Mutating a minibinder against an ArsR family transcriptional regulator

The target, an ArsR family regulator from Pseudomonadota: MDIDRLLPPESAAQAFAALGSEPRLEVIRALVRAGPEGLPVGALQERLGIAASTLSHHLRFLAAADLLSQERQGRSLICRARFANIEALAHFLHAECCADAAGQAHEAHSGCGASPSLPVSPVSKETAR

The starting binder, 81 residues long: SASASSYVFSGEQLRGAIALLYLLAVRRGLDTPELREAVREAMRSVPDRPLTRREFARRAARRWRRRGGEPFERVFRRLLR

In silico complex, binder last:
């Protein structure tokens, strides 16, 4: 899989900030575990044991960062993790980490730049650029 | 952005990076109570001050080495697959 589009740095920073809270992490974790079907908001609230207004705030924050979606299905609001976007954020982080390490250095391990022919390398065909 | 935020990560952003790696593991069915608690401890250990990209990478590498000895980048790449 080759995601040629890297997230804008400002969008990535917003997403990292959204994930950097233990309560918000618990929300997105529950949705990742639920898989593609997601969870009704009521079931999510019950699993997390938090006030409805608190959950609503977390969902808005995470949705604004494109880490989850909310869809009405009849009387239910279904929450789903947007895992493709979570993967895009992971590729952004890997590109930032590996580009910086490669620029500084002579790591004996080929962790960032000399890995398999398709790692996320900024300049070669080894991964998405 | 124009401020120094493009050079450094806030503590919240660094906690977010730890959380991201954990979510990749959860997606692959690798979520255990032990991993979950280790992730929480790692997030709590991030200082509430900006860290340079280098300091972040150094802390991540140290933590991953202690837990398994495997280079951070190799673990990260495996989780991305």
């Amino acid at each position: 899989m080759d995601i040629d589009r890297l997230l804008p740095p400002e969008s990535a920073a917003q997403a990292f900030a959204a994930l950097g809270s233990e309560p918000r992490l618990e929300v997105i974790r529950a949705l990742v575990r639920a898989g593609p079907e997601g969870l009704p908001v009521g079931a999510l609230q019950e699993r997390l044991g938090i006030a409805a207004s608190t959950l609503s705030h977390h969902l808005r924050f995470l949705a604004a960062a494109d880490l989850l979606s909310q869809e009405r299905q009849g009387r239910s609001l279904i929450c789903r993790a947007r895992f493709a976007n979570i993967e895009a954020l992971a590729h952004f982080l890997h590109a930032e980490c590996c580009a910086d390490a490669a620029g500084q250095a002579h790591e004996a391990h080929s962790g960032c730049g000399a890995s398999p022919s398709l790692p996320v390398s900024p300049v070669s065909k080894e991964t998405a650029r | 952005s124009a401020s120094a935020s493009s050079y450094v990560f806030s503590g919240e952003q660094l906690r977010g990076a730890i959380a991201l790696l954990y979510l990749l593991a959860v997606r692959r069915g690798l979520d255990t109570p032990e991993l979950r608690e280790a992730v929480r401890e790692a997030m709590r250990s991030v200082p509430d001050r900006p860290l340079t990209r280098r300091e972040f990478a150094r802390r991540a590498a140290r933590r991953w080495r202690r837990r398994g000895g495997e280079p951070f980048e190799r673990v990260f790449r495996r989780l991305l697959r």

The binder's helix 1 lies on a largely hydrophobic surface that includes target F16, L19, L25, I28, L89, A90 and L93. Helix 2 faces the charged target residues E22, E26 and R29, helix 3 reaches target E96, and helix 4 rests near target H94. Every structure and outcome here is computed rather than measured in an assay.

Each round mutates the best design so far, and mutations are carried forward only where stated. Residues belong to the binder unless marked as the target's.

With R to S at position 36 and R to H at position 40, is the binder predicted to bind more or less avidly than the starting design? About equally. Both helix 2 arginines give up salt bridges to target E26. S36 only grazes it, but H40 hydrogen bonds to target E22 and E26, which may compensate.

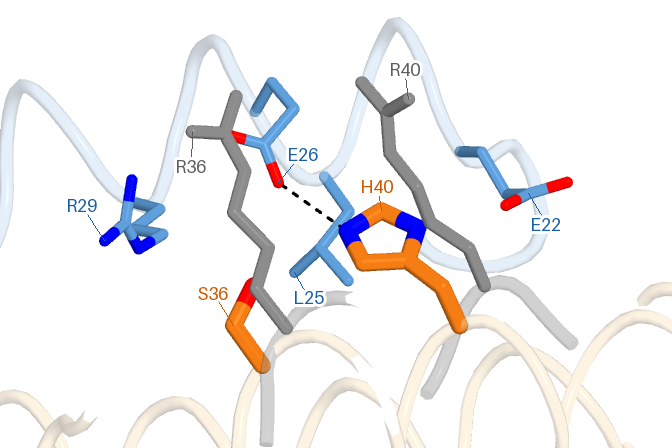
R to S at position 36 and R to H at position 40 near target E22, E26 and R29, with old side chains gray, new ones orange and target residues blue. Dashes in these pictures mark polar contacts in a single prediction; the description keeps to bonds found in a majority of the models.

Do L to V at position 20, R to E at position 36 and F to Y at position 76 favour or disfavour binding? Neither, by prediction. The shorter V20 loses target I86 and L93, while Y76 hydrogen bonds to the backbone of target A90. E36 switches its salt bridge from target E26 to R29: between opposite charges, either sign finds a partner and a repulsive neighbour.

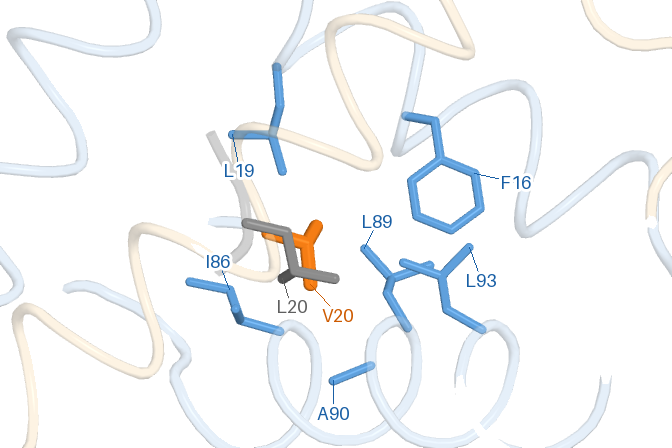
L to V at position 20 among target F16, I86, L89, A90 and L93.

Would Y to F at position 22, F to Y at position 72 and F to I at position 76 leave binding unaffected? Yes, predicted binding is essentially unchanged. F22 still lies against target L25 and R29, so the lost hydrogen bond to the latter seems dispensable. Neither Y72 nor I76 makes lasting contact.

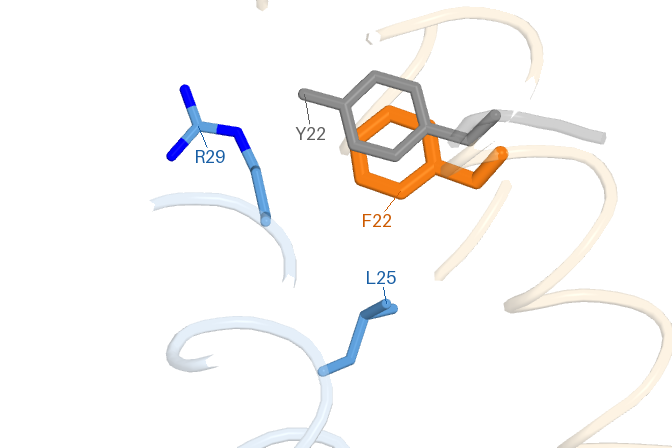
Y to F at position 22 beside target L25 and R29.

Does a variant with S to A at position 45, R to T at position 59 and F to L at position 76 bind more or less avidly? It is modelled as about equal. Positions 45 and 59 lie off the interface. L76 keeps target H94 but loses target A90 and L93, suggesting that a ring is optional here.

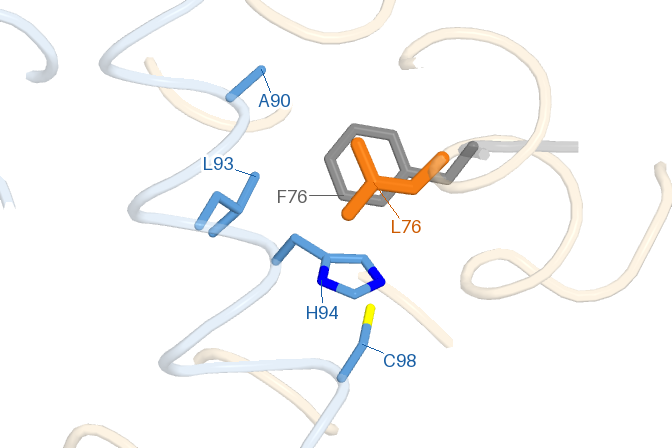
F to L at position 76 near target A90, L93 and H94.

Do L to W at position 23 and V to F at position 26 favour or disfavour binding? They strongly disfavour predicted binding. On helix 1, L23 fits against target L25, I28 and R29, and V26 against target V32 and R33. The variant cannot be placed reliably, so crowding by either large ring is only a plausible explanation.

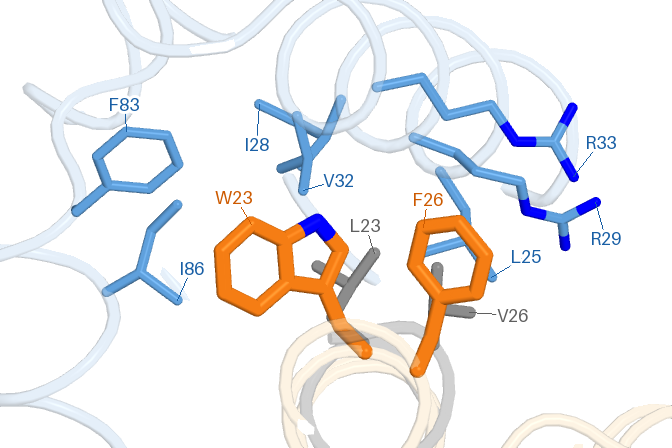
L to W at position 23 and V to F at position 26 near target L25, I28, R29, V32 and R33.

Would S to E at position 6, R to N at position 53 and F to L at position 76 leave binding unaffected? Yes, the prediction hardly moves, although N53 gives up the salt bridge to target E96. E6 finds no steady partner, and L76 again retains only target H94.

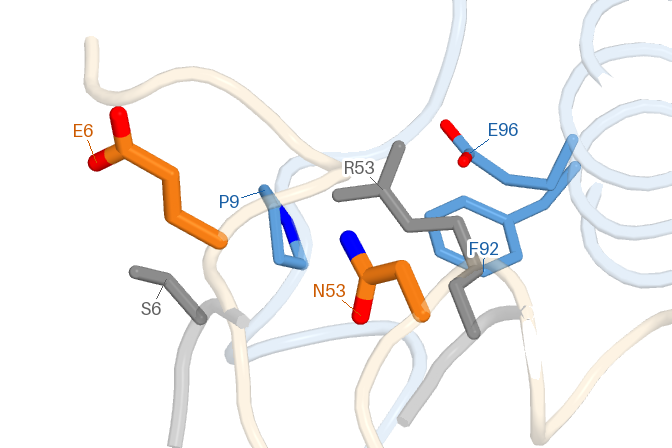
R to N at position 53 and S to E at position 6 near target P9, F92 and E96, with the old binder overlaid on the new pose.

With D to E at position 31, E to R at position 37 and P to V at position 71, is binding more or less avid? It is computed to be much the same. The longer acid at loop position 31 preserves the salt bridges to target R29 and R33, and the other two positions stay clear of the target.

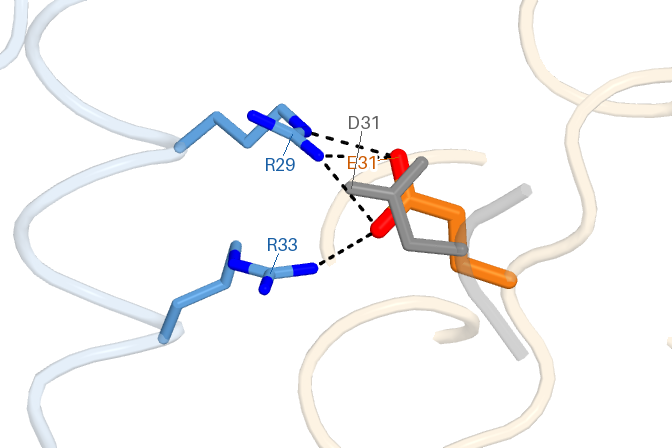
D to E at position 31 beside target R29 and R33.

Do R to Y at position 15, Y to W at position 22 and R to K at position 53 favour or disfavour binding? They disfavour it heavily in the prediction. Each keeps its old partners, but the binder shifts, and E12, A19 and L24 lose target A17, L19 and A90 respectively. The new rings may unseat helix 1, though no single mutation can be blamed.

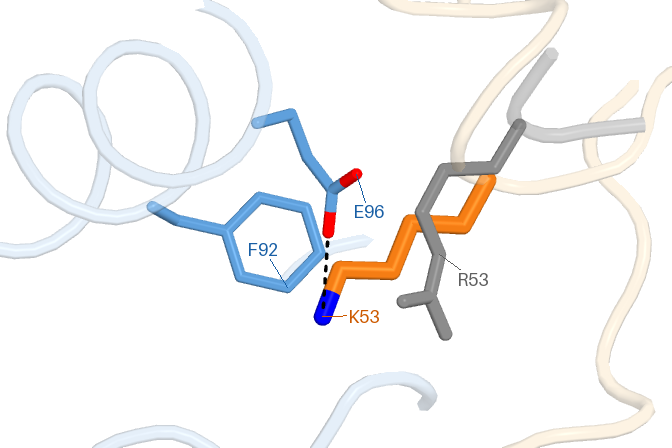
R to K at position 53 near target F92 and E96, with the old binder overlaid on the new pose.

Would R to T at position 15, R to D at position 36 and R to K at position 44 leave binding unaffected? No, predicted binding drops. T15 scarcely reaches target G20, and K44 loses the salt bridge to target E22. D36 pairs with target R29 while D31 lets go of it. That exchange was tolerated with E36, which casts some suspicion on positions 15 and 44.

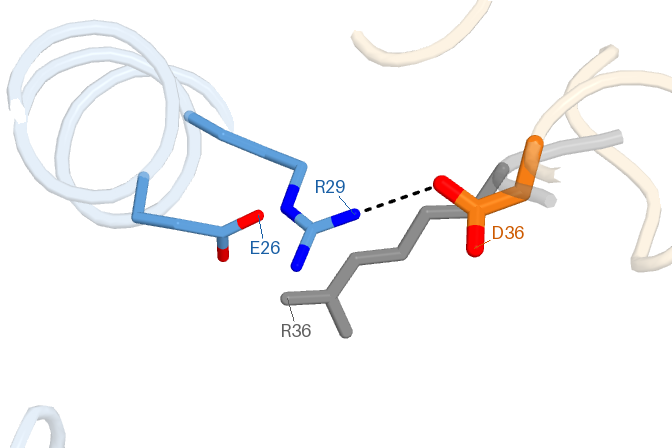
R to D at position 36 near target E26 and R29.

Does a variant with G to I at position 16, L to F at position 20 and D to Q at position 31 bind more or less avidly? Far less avidly, by prediction, and no trustworthy pose emerges. G16 sits just off target F16, L19 and G20, and L20 nestles among hydrophobic residues, so added bulk may not fit. Q31 also removes the charge that paired with target R29 and R33.

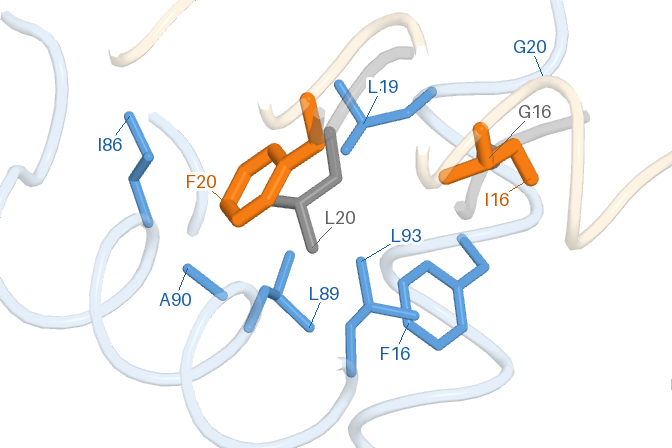
G to I at position 16 and L to F at position 20 near target F16, L19, G20, L89 and L93.

Do A to S at position 2 and Q to E at position 13 favour or disfavour binding? They are predicted to do neither. E13, similar in shape to glutamine, keeps target A13 and F16 and adds target A17. Position 2 remains outside the interface.

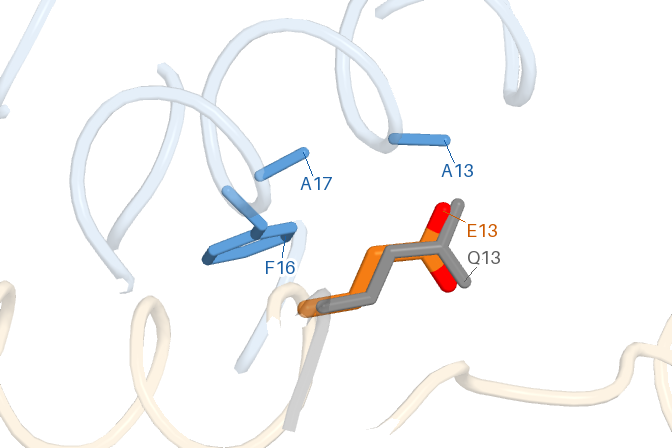
Q to E at position 13 beside target A13, F16 and A17.

Would F to Y at position 9 and R to H at position 67 leave binding unaffected? No, predicted binding rises, and both mutations are carried forward. F9 has no steady partner, whereas Y9, with its added hydroxyl, touches and hydrogen bonds to target E96. Position 67 makes no lasting contact, so tyrosine is the likelier cause, although it is not tested alone.

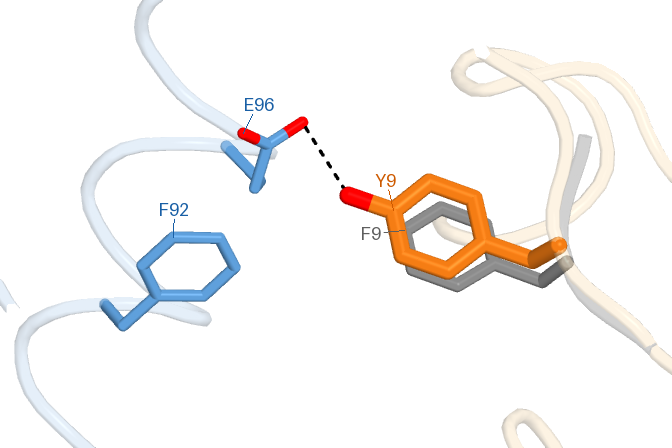
F to Y at position 9 near target F92 and E96.

With Y to R at position 7, A to M at position 25 and F to L at position 76, is binding more or less avid? More avid, as modelled, and all three are kept. Unlike the tyrosine, R7 rests on target P9 and forms a salt bridge with target E96. M25 stays off the target and L76 merely brushes target A90, so the new charge pair plausibly explains the gain.

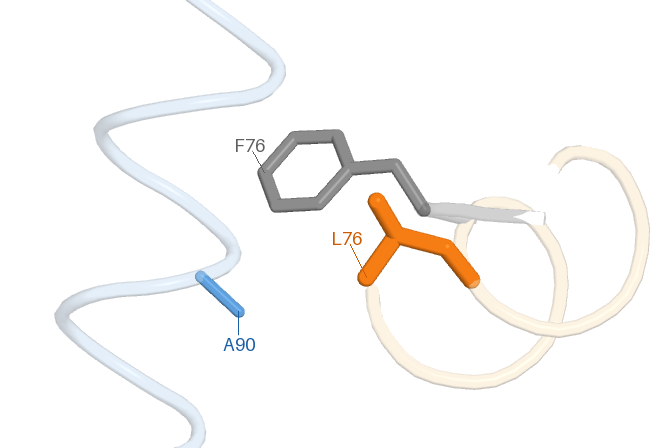
F to L at position 76 near target A90, with the old binder overlaid on the new pose.

Do S to P at position 3, S to A at position 45 and R to N at position 53 favour or disfavour binding? They disfavour predicted binding. Positions 3 and 45 are off the interface. N53 hydrogen bonds to target E96 but loses arginine's packing and salt bridge, while Q13 and R15 lose hydrogen bonds to the target backbone. Since N53 was tolerated earlier, the cost may depend on the surrounding sequence and pose.

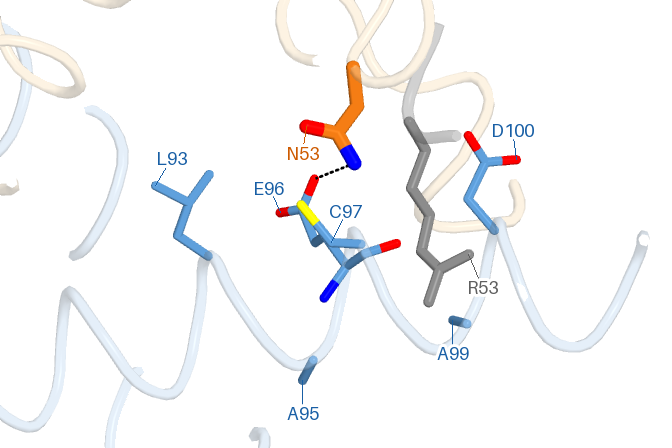
R to N at position 53 near target E96, A99 and D100.

Would R to M at position 27, F to V at position 56 and R to N at position 77 leave binding unaffected? No, it is expected to fall. M27 adds target V32, I86 and E87, but V56 no longer reaches target F16 and L93, and N77 loses a faint contact. R7 also loses its salt bridge to target E96. These losses apparently outweigh methionine's extra packing.

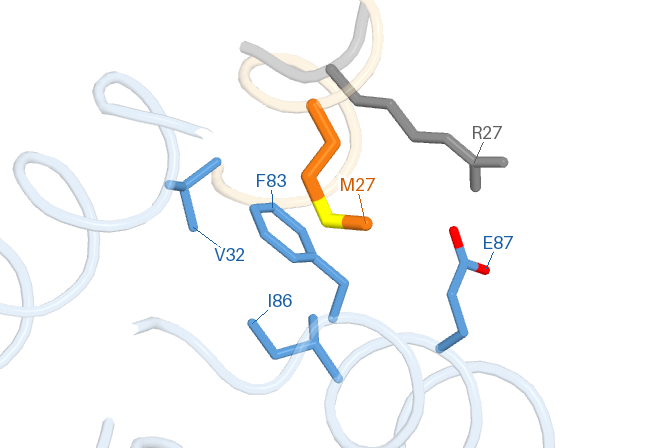
R to M at position 27 near target V32, F83, I86 and E87, with the old binder overlaid on the new pose.

Does a variant with L to Y at position 51, A to V at position 57 and R to T at position 59 bind more or less avidly? More avidly, by prediction, and it becomes the best design so far. On helix 3, V57 settles against target E96 and C97, which alanine only skims. Filling that gap may account for the gain, since neither Y51 nor T59 engages the target.

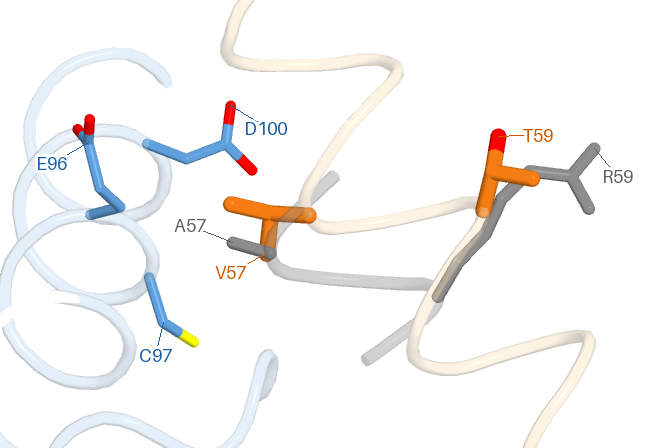
A to V at position 57 and R to T at position 59, with target E96, C97 and D100.

Do Y to N at position 9, L to V at position 23 and R to K at position 53 favour or disfavour binding? They are computed to disfavour it. N9 loses the hydrogen bond to target E96, and V23 loses target L19, L25 and R29 while gaining target I86. Both may simply be too short. K53 stays on target E96 and forms a salt bridge.

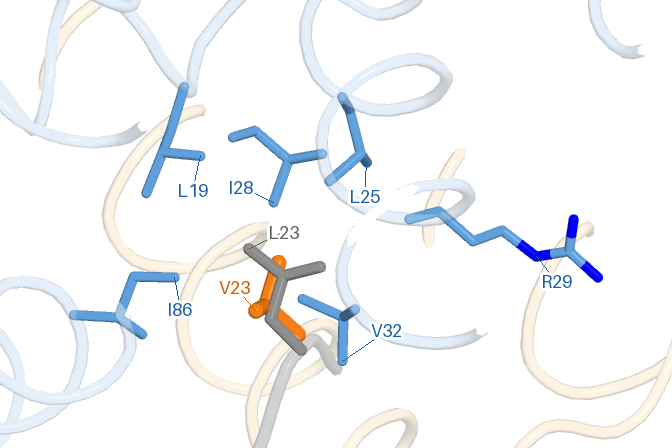
L to V at position 23 among target L19, L25, I28, R29 and I86.

Would V to S at position 57 and E to L at position 73 leave binding unaffected? Yes, essentially so in the prediction. S57 keeps target C97 but loses target E96, while L73 trades target G111 for target C97 and C112. The new hydrophobic contact may offset the smaller side chain.

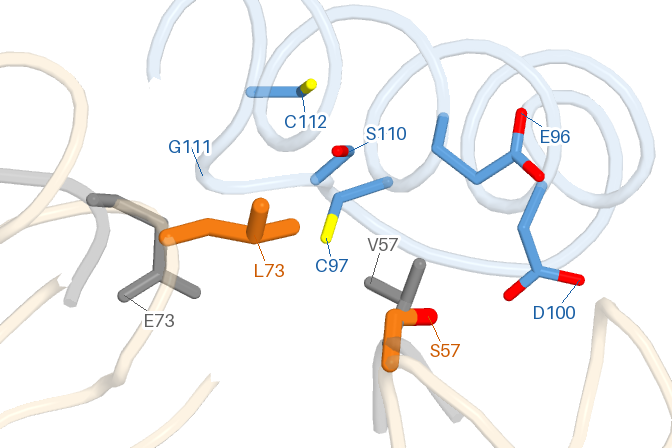
V to S at position 57 and E to L at position 73 near target E96, C97, G111 and C112.

With S to P at position 3, R to G at position 53 and E to L at position 73, is binding more or less avid? It is predicted to be about equal. P3 has no partner, G53 gives up target E96 and A99, and L73 again meets target C97 and C112. Either R53 matters little here or leucine makes up for its loss.

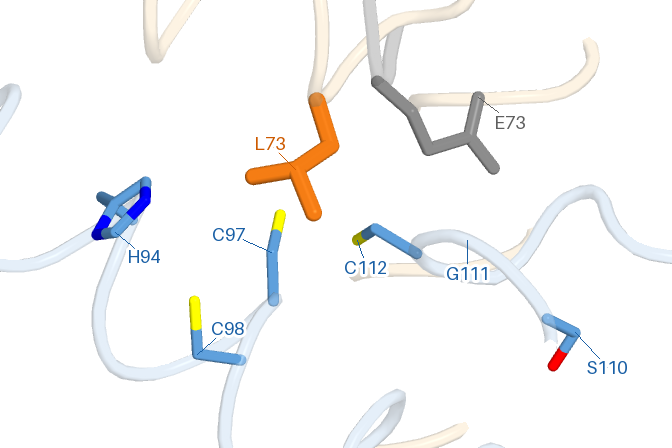
E to L at position 73 near target C97, G111 and C112.

The best design overall carries R7, Y9, M25, Y51, V57, T59, H67 and L76, and is predicted to bind far better than the start: SASASSRVYSGEQLRGAIALLYLLMVRRGLDTPELREAVREAMRSVPDRPYTRREFVRTAARRWRRHGGEPFERVLRRLLR

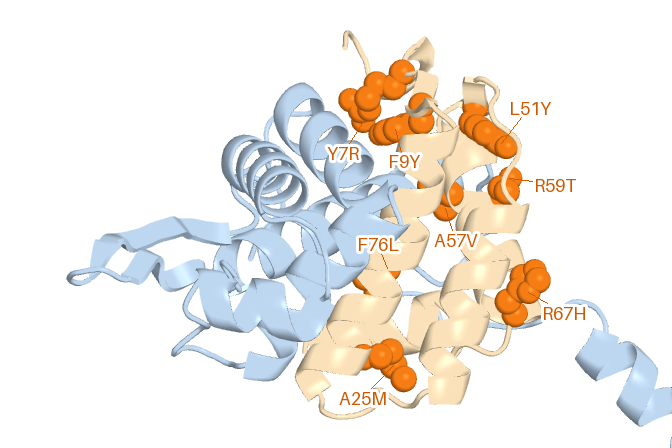
The final complex, with the target pale blue, the binder pale orange and side chains that differ from the start as orange spheres.

The predictions favour a close-fitting helix 1 on the target's hydrophobic surface: small residues at positions 16, 17 and 19, leucines at 20 and 23, valine at 26, and tyrosine or phenylalanine at 22, with F56 nearby on target F16. Around this core they favour complementary charges, with E12 facing target R24, an acid at 31 facing target R29 and R33, and R44 facing target E22. Every improving round adds contact with target E96, through a hydrogen bond from Y9, a salt bridge from R7 or packing by V57.

Positions 36 and 76 accept varied side chains, while results at 53 are mixed. The predictions argue most strongly against added bulk along the contact face of helix 1, and also caution against replacing R15 or shortening Y9, L23 or F56, though each of these lessons comes from mutations made in combination.